# Nanobody substitutions against a Ner winged helix-turn-helix protein

A tryptophan in the loop between a strand and a helix marked this site on the Ner winged helix-turn-helix DNA-binding domain-containing protein. The binder was a 121-residue nanobody. All structures and outcomes here were computed, and none was tested experimentally.

Target sequence: MMNGKEVISADWHRIDIVAALHKRGMTMRGLSEDAGLKPDTLKNALARSYPKGERIIAGALNVDPASIWPSRYMRKAS

Starting nanobody: EVQLVESGGGVVQPGGSLRLSCAASGFTSNDYIMYWYRQAAGIERELIASILRDGFADYVDSVKGRFTISRDNSENTMYLQMNSLRAEDTGLYYCAARDLANLLTRREIYWGQGTLVTVSS

Here is the predicted structure of the unmutated complex.
């Protein structure tokens, strides 16, 4: 029986965000501190809508926030 | 084609331990991230842990401190050491992999067939 391939279209999981940052030599805590926030503040963007934190994370990954969290940015068709 | 084969599942009592293996083949680059997912009956698959080629690992909170993911790049094999198992850990455990470059643009993921873990007294 053959193993499958699938395309994922949902919001990124927290683990994928952390992995992408790690590949670029960053950590969530380090990025939070570099932005002038407490070390654990930026991770709130992983749990719920937090536009400032979302822009910080997406900027570090050089993508738009809507690429990471489609569900948070698809409230109204442009 | 990437193929993933899980092994090591079984029946264990609460508080027990199991070690899962995932043998990988067909990687087309040096930068695949590997994952463990699990699926309880009637629920969508849940990502529980990941590991990069350099050994960087991350976990969801529900397994952190109890599960350890590891990877042997020379054998193209990933492991999941599961300790302090609970009834809610019962499910089908899947190995998965993605080329990390596709993580940012296209989101293809490869799946194994799963290995069953049952935690019951």
């Amino acid at each position: 029986m053959m193993n499958g391939k699938e395309v994922i279209s949902a919001d990124w999981h927290r683990i994928d965000i952390v992995a992408a940052l790690h590949k670029r030599g960053m950590t969530m805590r380090g990025l939070s501190e570099d932005a002038g926030l407490k070390p654990d503040t930026l991770k709130n963007a992983l749990a719920r809508s937090y536009p400032k934190g979302e822009r910080i994370i997406a900027g570090a990954l050089n993508v738009d926030p809507a690429s990471i969290w489609p569900s948070r940015y698809m409230r109204k068709a442009s | 084609e990437v193929q993933l084969v899980e092994s090591g599942g079984g029946v264990v009592q609460p508080g027990g331990s199991l070690r899962l293996s995932c043998a990988a083949s067909g990687f087309t680059s040096n930068d695949y991230i590997m994952y463990w997912y699990r699926q309880a009956a009637g629920i969508e698959r849940e990502l529980i842990a990941s590991i990069l080629r350099d050994g960087f690992a991350d976990y969801v909170d529900s397994v952190k401190g109890r599960f350890t993911i590891s990877r042997d790049n020379s054998e193209n094999t990933m492991y999941l050491q599961m300790n302090s198992l609970r009834a809610e850990d019962t499910g089908l455990y899947y190995c998965a992999a993605r080329d990390l470059a596709n993580l940012l643009t296209r989101r293809e993921i490869y799946w194994g067939q799963g290995t069953l873990v049952t935690v019951s007294s």

Numbering ran sequentially along each chain, without an antibody scheme. In the starting model, CDR3 lay along the target's strand and covered the tryptophan, W12. On the helix, binder D58, R98 and D31 formed salt bridges with target R14, D16 and K23, respectively, and binder D54 hydrogen-bonded to target H22. Each trial modified the template, meaning the best design up to that point.

## Trial 1: Y59W

Y59W in CDR2 strengthened predicted binding. Both residues made a backbone hydrogen bond to target R14, so the contacts did not explain the gain. The variant became the template.

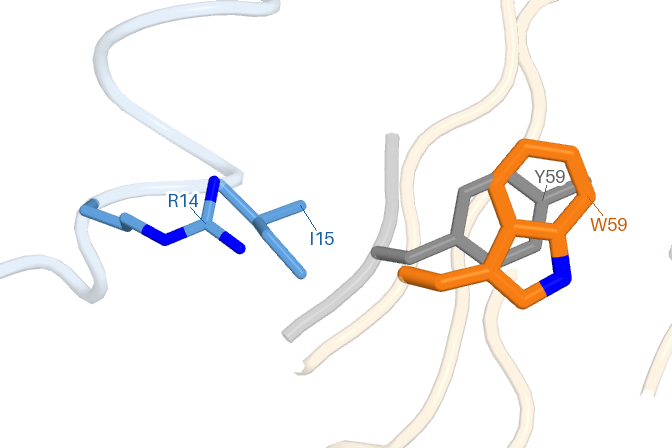
Y59W beside target R14 and I15, with the old side chain gray, the new one orange and target residues blue. Dashes in these pictures mark polar contacts in a single prediction; the discussion ignores those that don't recur across predictions.

## Trial 2: F56Y

The F56Y variant was predicted to perform worse than the template and was dropped. Either ring at this CDR2 position rested against target V18 and H22. The added hydroxyl may have been costly to bury, but no lost contact accounted for the result.

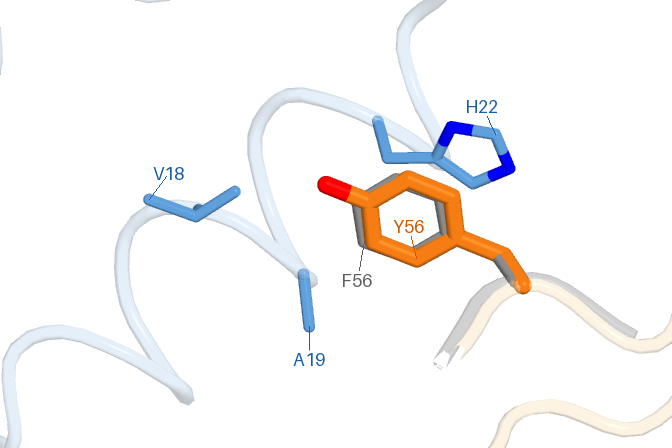
F56Y with target V18, A19 and H22.

## Trial 3: L100W

Carrying L100W in CDR3, the binder improved in modelled binding, and the substitution was kept. Leucine had touched target K23, whereas tryptophan lay against W12, D16 and A20. Binder L52 also reached target K23, while binder L103 left W12. The broad indole ring probably covered the helix surface more fully than leucine could.

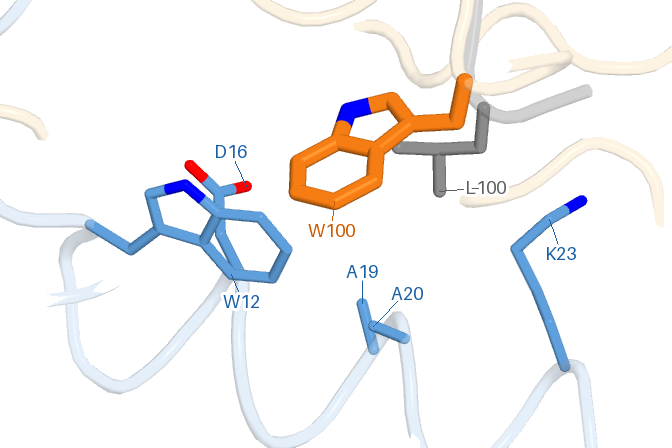
L100W with target W12, D16, A19, A20 and K23.

## Trial 4: D54S/F56Y/R98I/A101E

In brief, the prediction for D54S/F56Y/R98I/A101E was far worse. In CDR2, serine lost the hydrogen bond to target H22, and Y56 touched only V18. In CDR3, isoleucine gave up the salt bridge to target D16 and merely grazed I8, while position 101 had no lasting contact before or after. Losing the hold on H22 was a plausible cause, although the trial isolated no single substitution. None was kept.

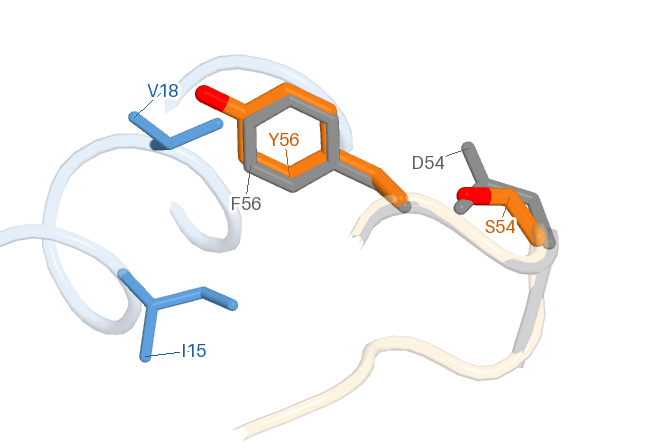
F56Y and D54S with target I15 and V18, the old binder laid onto the new pose.

## Trial 5: I109L

I109L made about no difference to computed complex formation. In CDR3, isoleucine had paired backbone to backbone with target E6 and leaned on E6 and I8. Leucine held no persistent contact, and binder R107 lost its backbone pairing with target I8. New helix contacts from binder W100 and L103 may have compensated. The template retained I109.

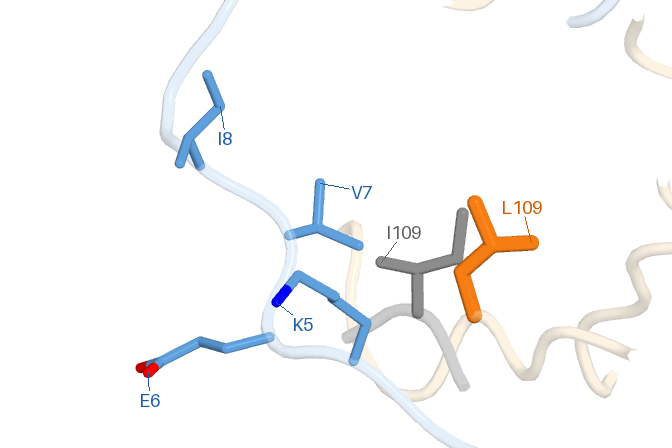
I109L with target K5, E6, V7 and I8.

## Trial 6: D54N

D54N in CDR2 was expected to weaken binding and was set aside. The hydrogen bond to target H22 gave way to a glancing contact, and the pose shifted. Asparagine is close to aspartate in size but neutral, which suggested that the negative charge mattered beside the histidine.

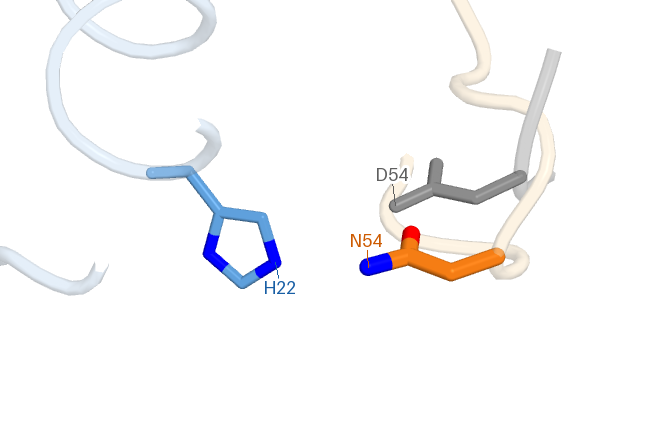
D54N with target H22.

## Trial 7: W100V

W100V greatly weakened predicted binding, so tryptophan stayed. Valine touched target A19 and K23 in place of W12, D16 and A20. The pose moved, and binder Y35 and L47 lost their packing against target D16 and I15, respectively. A small branched side chain apparently could not fill the space the indole had occupied.

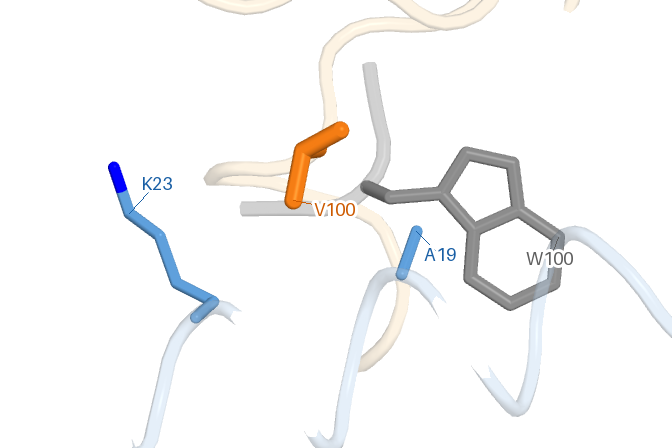
W100V with target A19 and K23, the old binder laid onto the new pose.

## Trial 8: D54Q

The D54Q variant performed far worse than the template in the prediction and was discarded. Glutamine lost the hydrogen bond to target H22 and found no stable replacement. Like asparagine it lacked the charge, and its extra length may have made the fit poorer still.

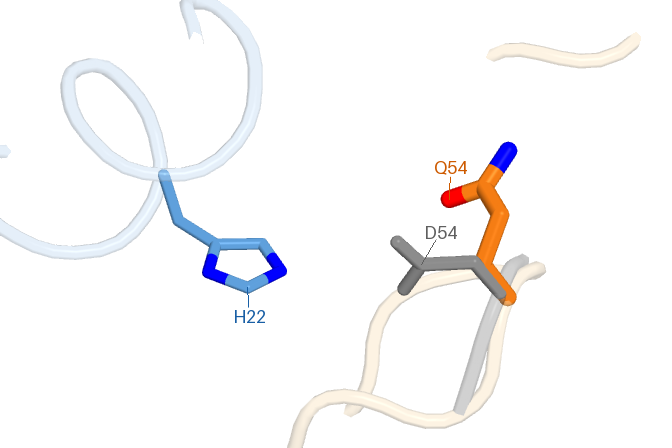
D54Q with target H22.

## Trial 9: L52R

With L52R in CDR2, modelled binding was impaired. Leucine had rested on target H22 and K23. Arginine hydrogen-bonded to H22, but binder D54 lost its own bond to that histidine, and binder F56 left target V18. The arginine seemed to displace a more useful partner for H22, and L52 was retained.

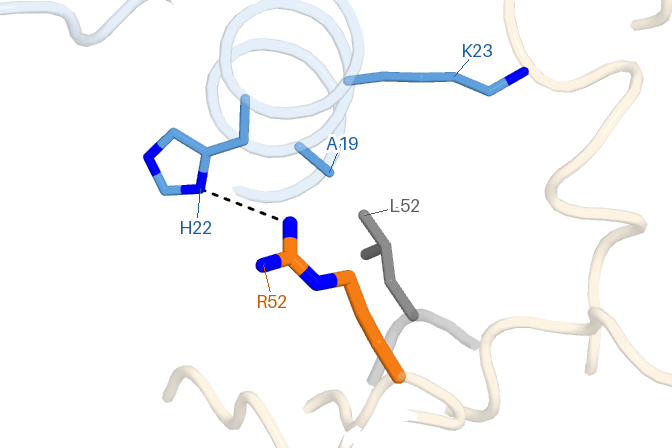
L52R with target A19, H22 and K23.

## Trial 10: Y110N

In a word, the forecast for Y110N was neutral. Tyrosine at the end of CDR3 had lain against target K5, while asparagine made no sustained contact. That packing appeared dispensable, or was offset as binder L103 gained target D16 and A20. The template was unchanged.

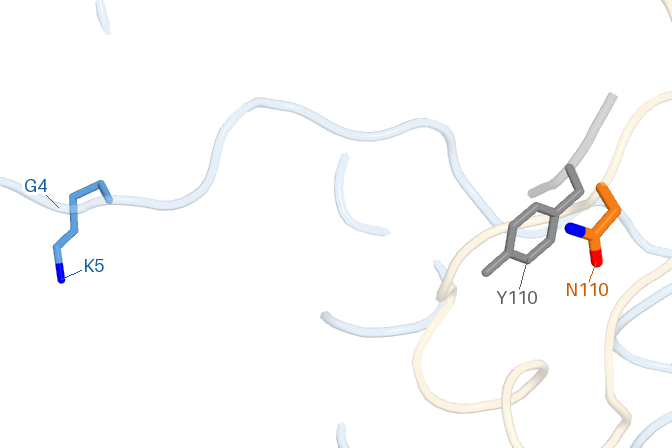
Y110N with target G4 and K5.

## Trial 11: F56S

The computed consequence of F56S was a loss in binding. Serine still touched target H22 but no longer reached V18, consistent with too little nonpolar surface to cover this part of the helix. The substitution was not adopted.

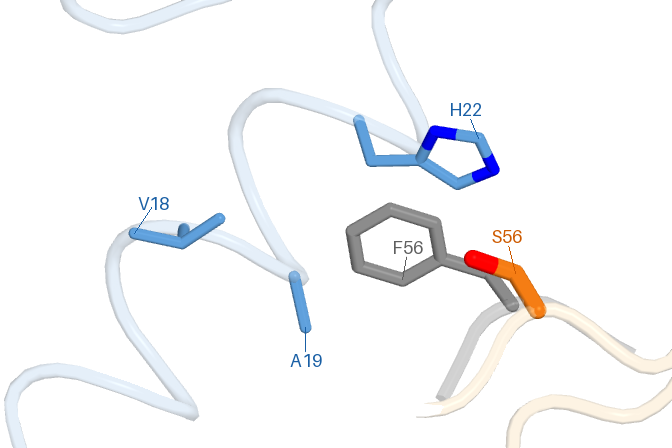
F56S with target V18, A19 and H22.

## Trial 12: F56Y/W59Y/R98I/D99S

F56Y/W59Y/R98I/D99S was expected to strengthen binding, and it became the template. Y56 kept target H22 but lost V18, and the restored Y59 kept the backbone bond to target R14. I98 gave up the salt bridge to target D16, while position 99 had no regular contact in either form. Binder W100 moved from target W12 and D16 toward A19 and K23, and binder L103 gained D16.

This repacking may have helped, but no single substitution could be credited. F56Y had done worse alone, and F56Y and R98I had both been part of trial 4, so their effects may have depended on the surrounding sequence.

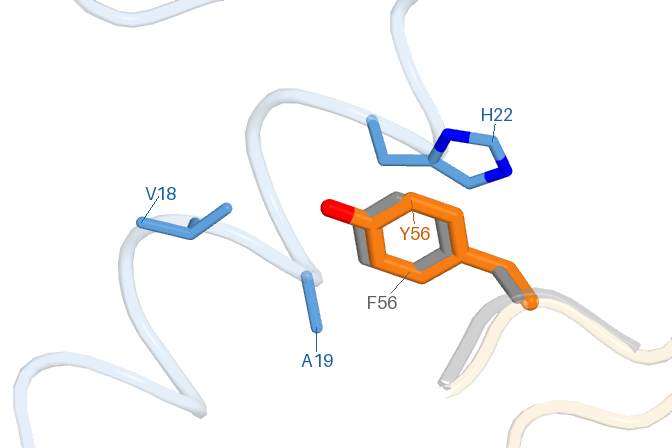
F56Y with target V18, A19 and H22.

## Trial 13: W100L

W100L sharply weakened predicted binding and was rejected. Tryptophan had spanned target A19, A20 and K23, whereas leucine reached only K23. Binder D54 and Y56 also lost their hydrogen bond and packing with target H22. The large ring therefore seemed to help seat CDR2 as well as supplying contacts of its own.

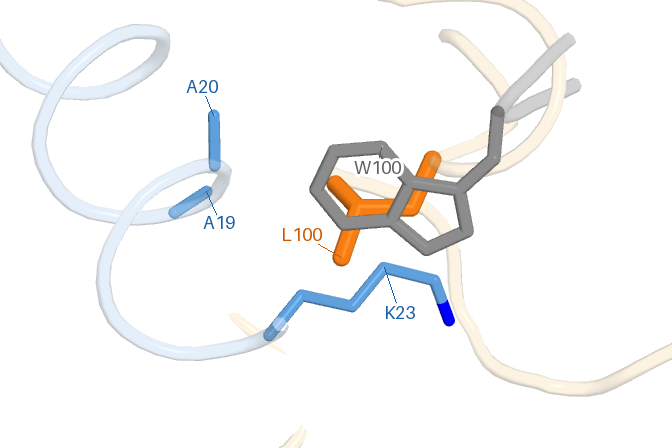
W100L with target A19, A20 and K23.

## Trial 14: Y56K/L104V/R107K/Y110G

The Y56K/L104V/R107K/Y110G variant was predicted to perform far worse than the template. K56 still touched target H22, but V104 only brushed W12 and G110 lost K5. Binder R107 had hydrogen-bonded to the backbone of target I8 and A10 and packed against I8 and W12, and lysine preserved none of this. Binder I109 also lost its pairing with target E6. A general loosening of CDR3 was the likely cause, though the individual effects could not be separated. The template stood.

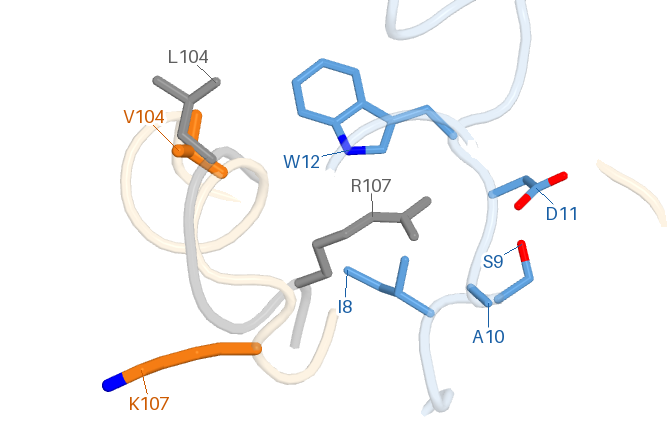
R107K and L104V with target I8, S9, A10, D11 and W12.

## Trial 15: R107T

Carrying R107T, the binder was impaired in modelled binding, so R107 remained. Threonine kept only the backbone pairing with target I8. Neighbouring binder R106 took over contacts with I8, A10 and W12, but binder L104 and E108 lost target W12 and V7, respectively. Arginine's reach and hydrogen-bonding guanidinium group appeared to serve this loop best from position 107.

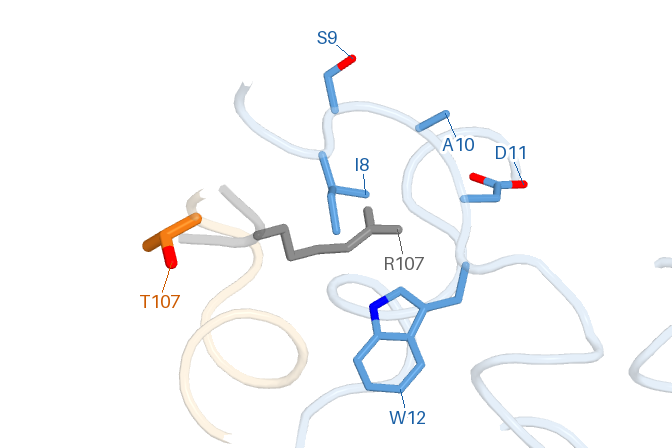
R107T with target I8, S9, A10, D11 and W12.

## Trial 16: D54L

The computed verdict on D54L was far worse, and D54 stayed. No reliable pose emerged, so the new contacts could not be read. Leucine's side chain cannot hydrogen-bond to target H22, and the result agreed with the other uncharged replacements here.

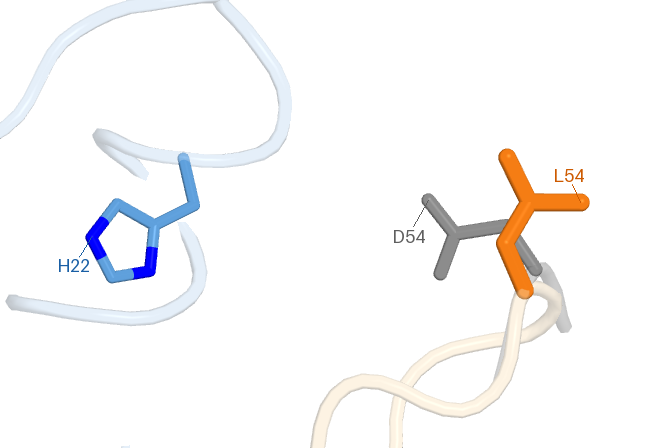
D54L with target H22.

## Trial 17: D58R

D58R in CDR2 brought a large loss in predicted complex formation and was not kept. Aspartate had formed a salt bridge with target R14 and touched I15. With arginine, the binder could not be placed with confidence, plausibly because an attraction to R14 had become a repulsion.

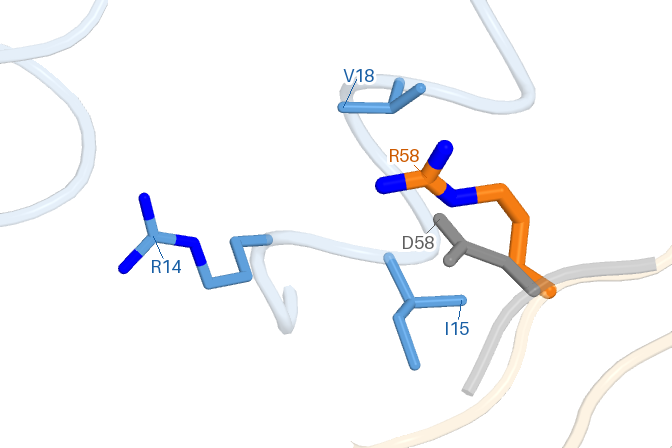
D58R with target R14, I15 and V18.

## Final design: F56Y/R98I/D99S/L100W

The best design came from trial 12. It was predicted to bind far better than the starting nanobody, with moderate confidence in its interface.

Final sequence: EVQLVESGGGVVQPGGSLRLSCAASGFTSNDYIMYWYRQAAGIERELIASILRDGYADYVDSVKGRFTISRDNSENTMYLQMNSLRAEDTGLYYCAAISWANLLTRREIYWGQGTLVTVSS

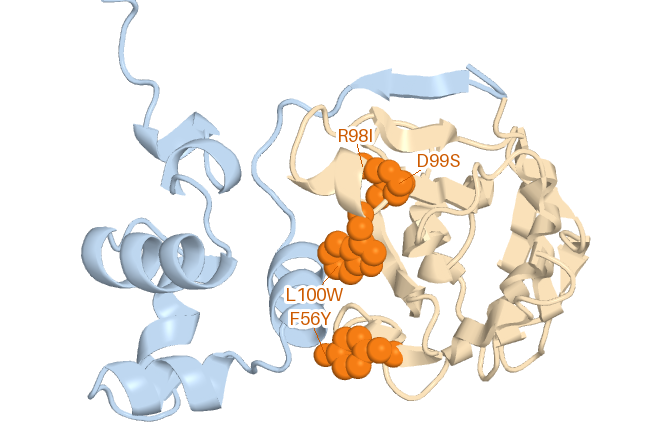
The final complex, with the target pale blue, the binder pale orange and side chains that differ from the start as orange spheres.

## What the predictions favored

On the target's helix, the predictions favored tryptophan at binder position 100 over A19, A20 and K23, aspartate at 54 facing H22, and aspartate at 58 facing R14. Leucine at 52 and an aromatic ring at 56 supplied the nearby packing. On the strand and loop, they favored arginine at 107 against target I8, A10 and W12, in a design where binder L103 and L104 covered W12 and binder I109 and W111 paired with the strand's backbone.

The changes to avoid were smaller aliphatic residues at 100, uncharged residues at 54, arginine at 52 or 58, serine at 56 and threonine at 107. Positions 109 and 110 tolerated the single substitutions tried, and the best design did without a salt bridge to target D16.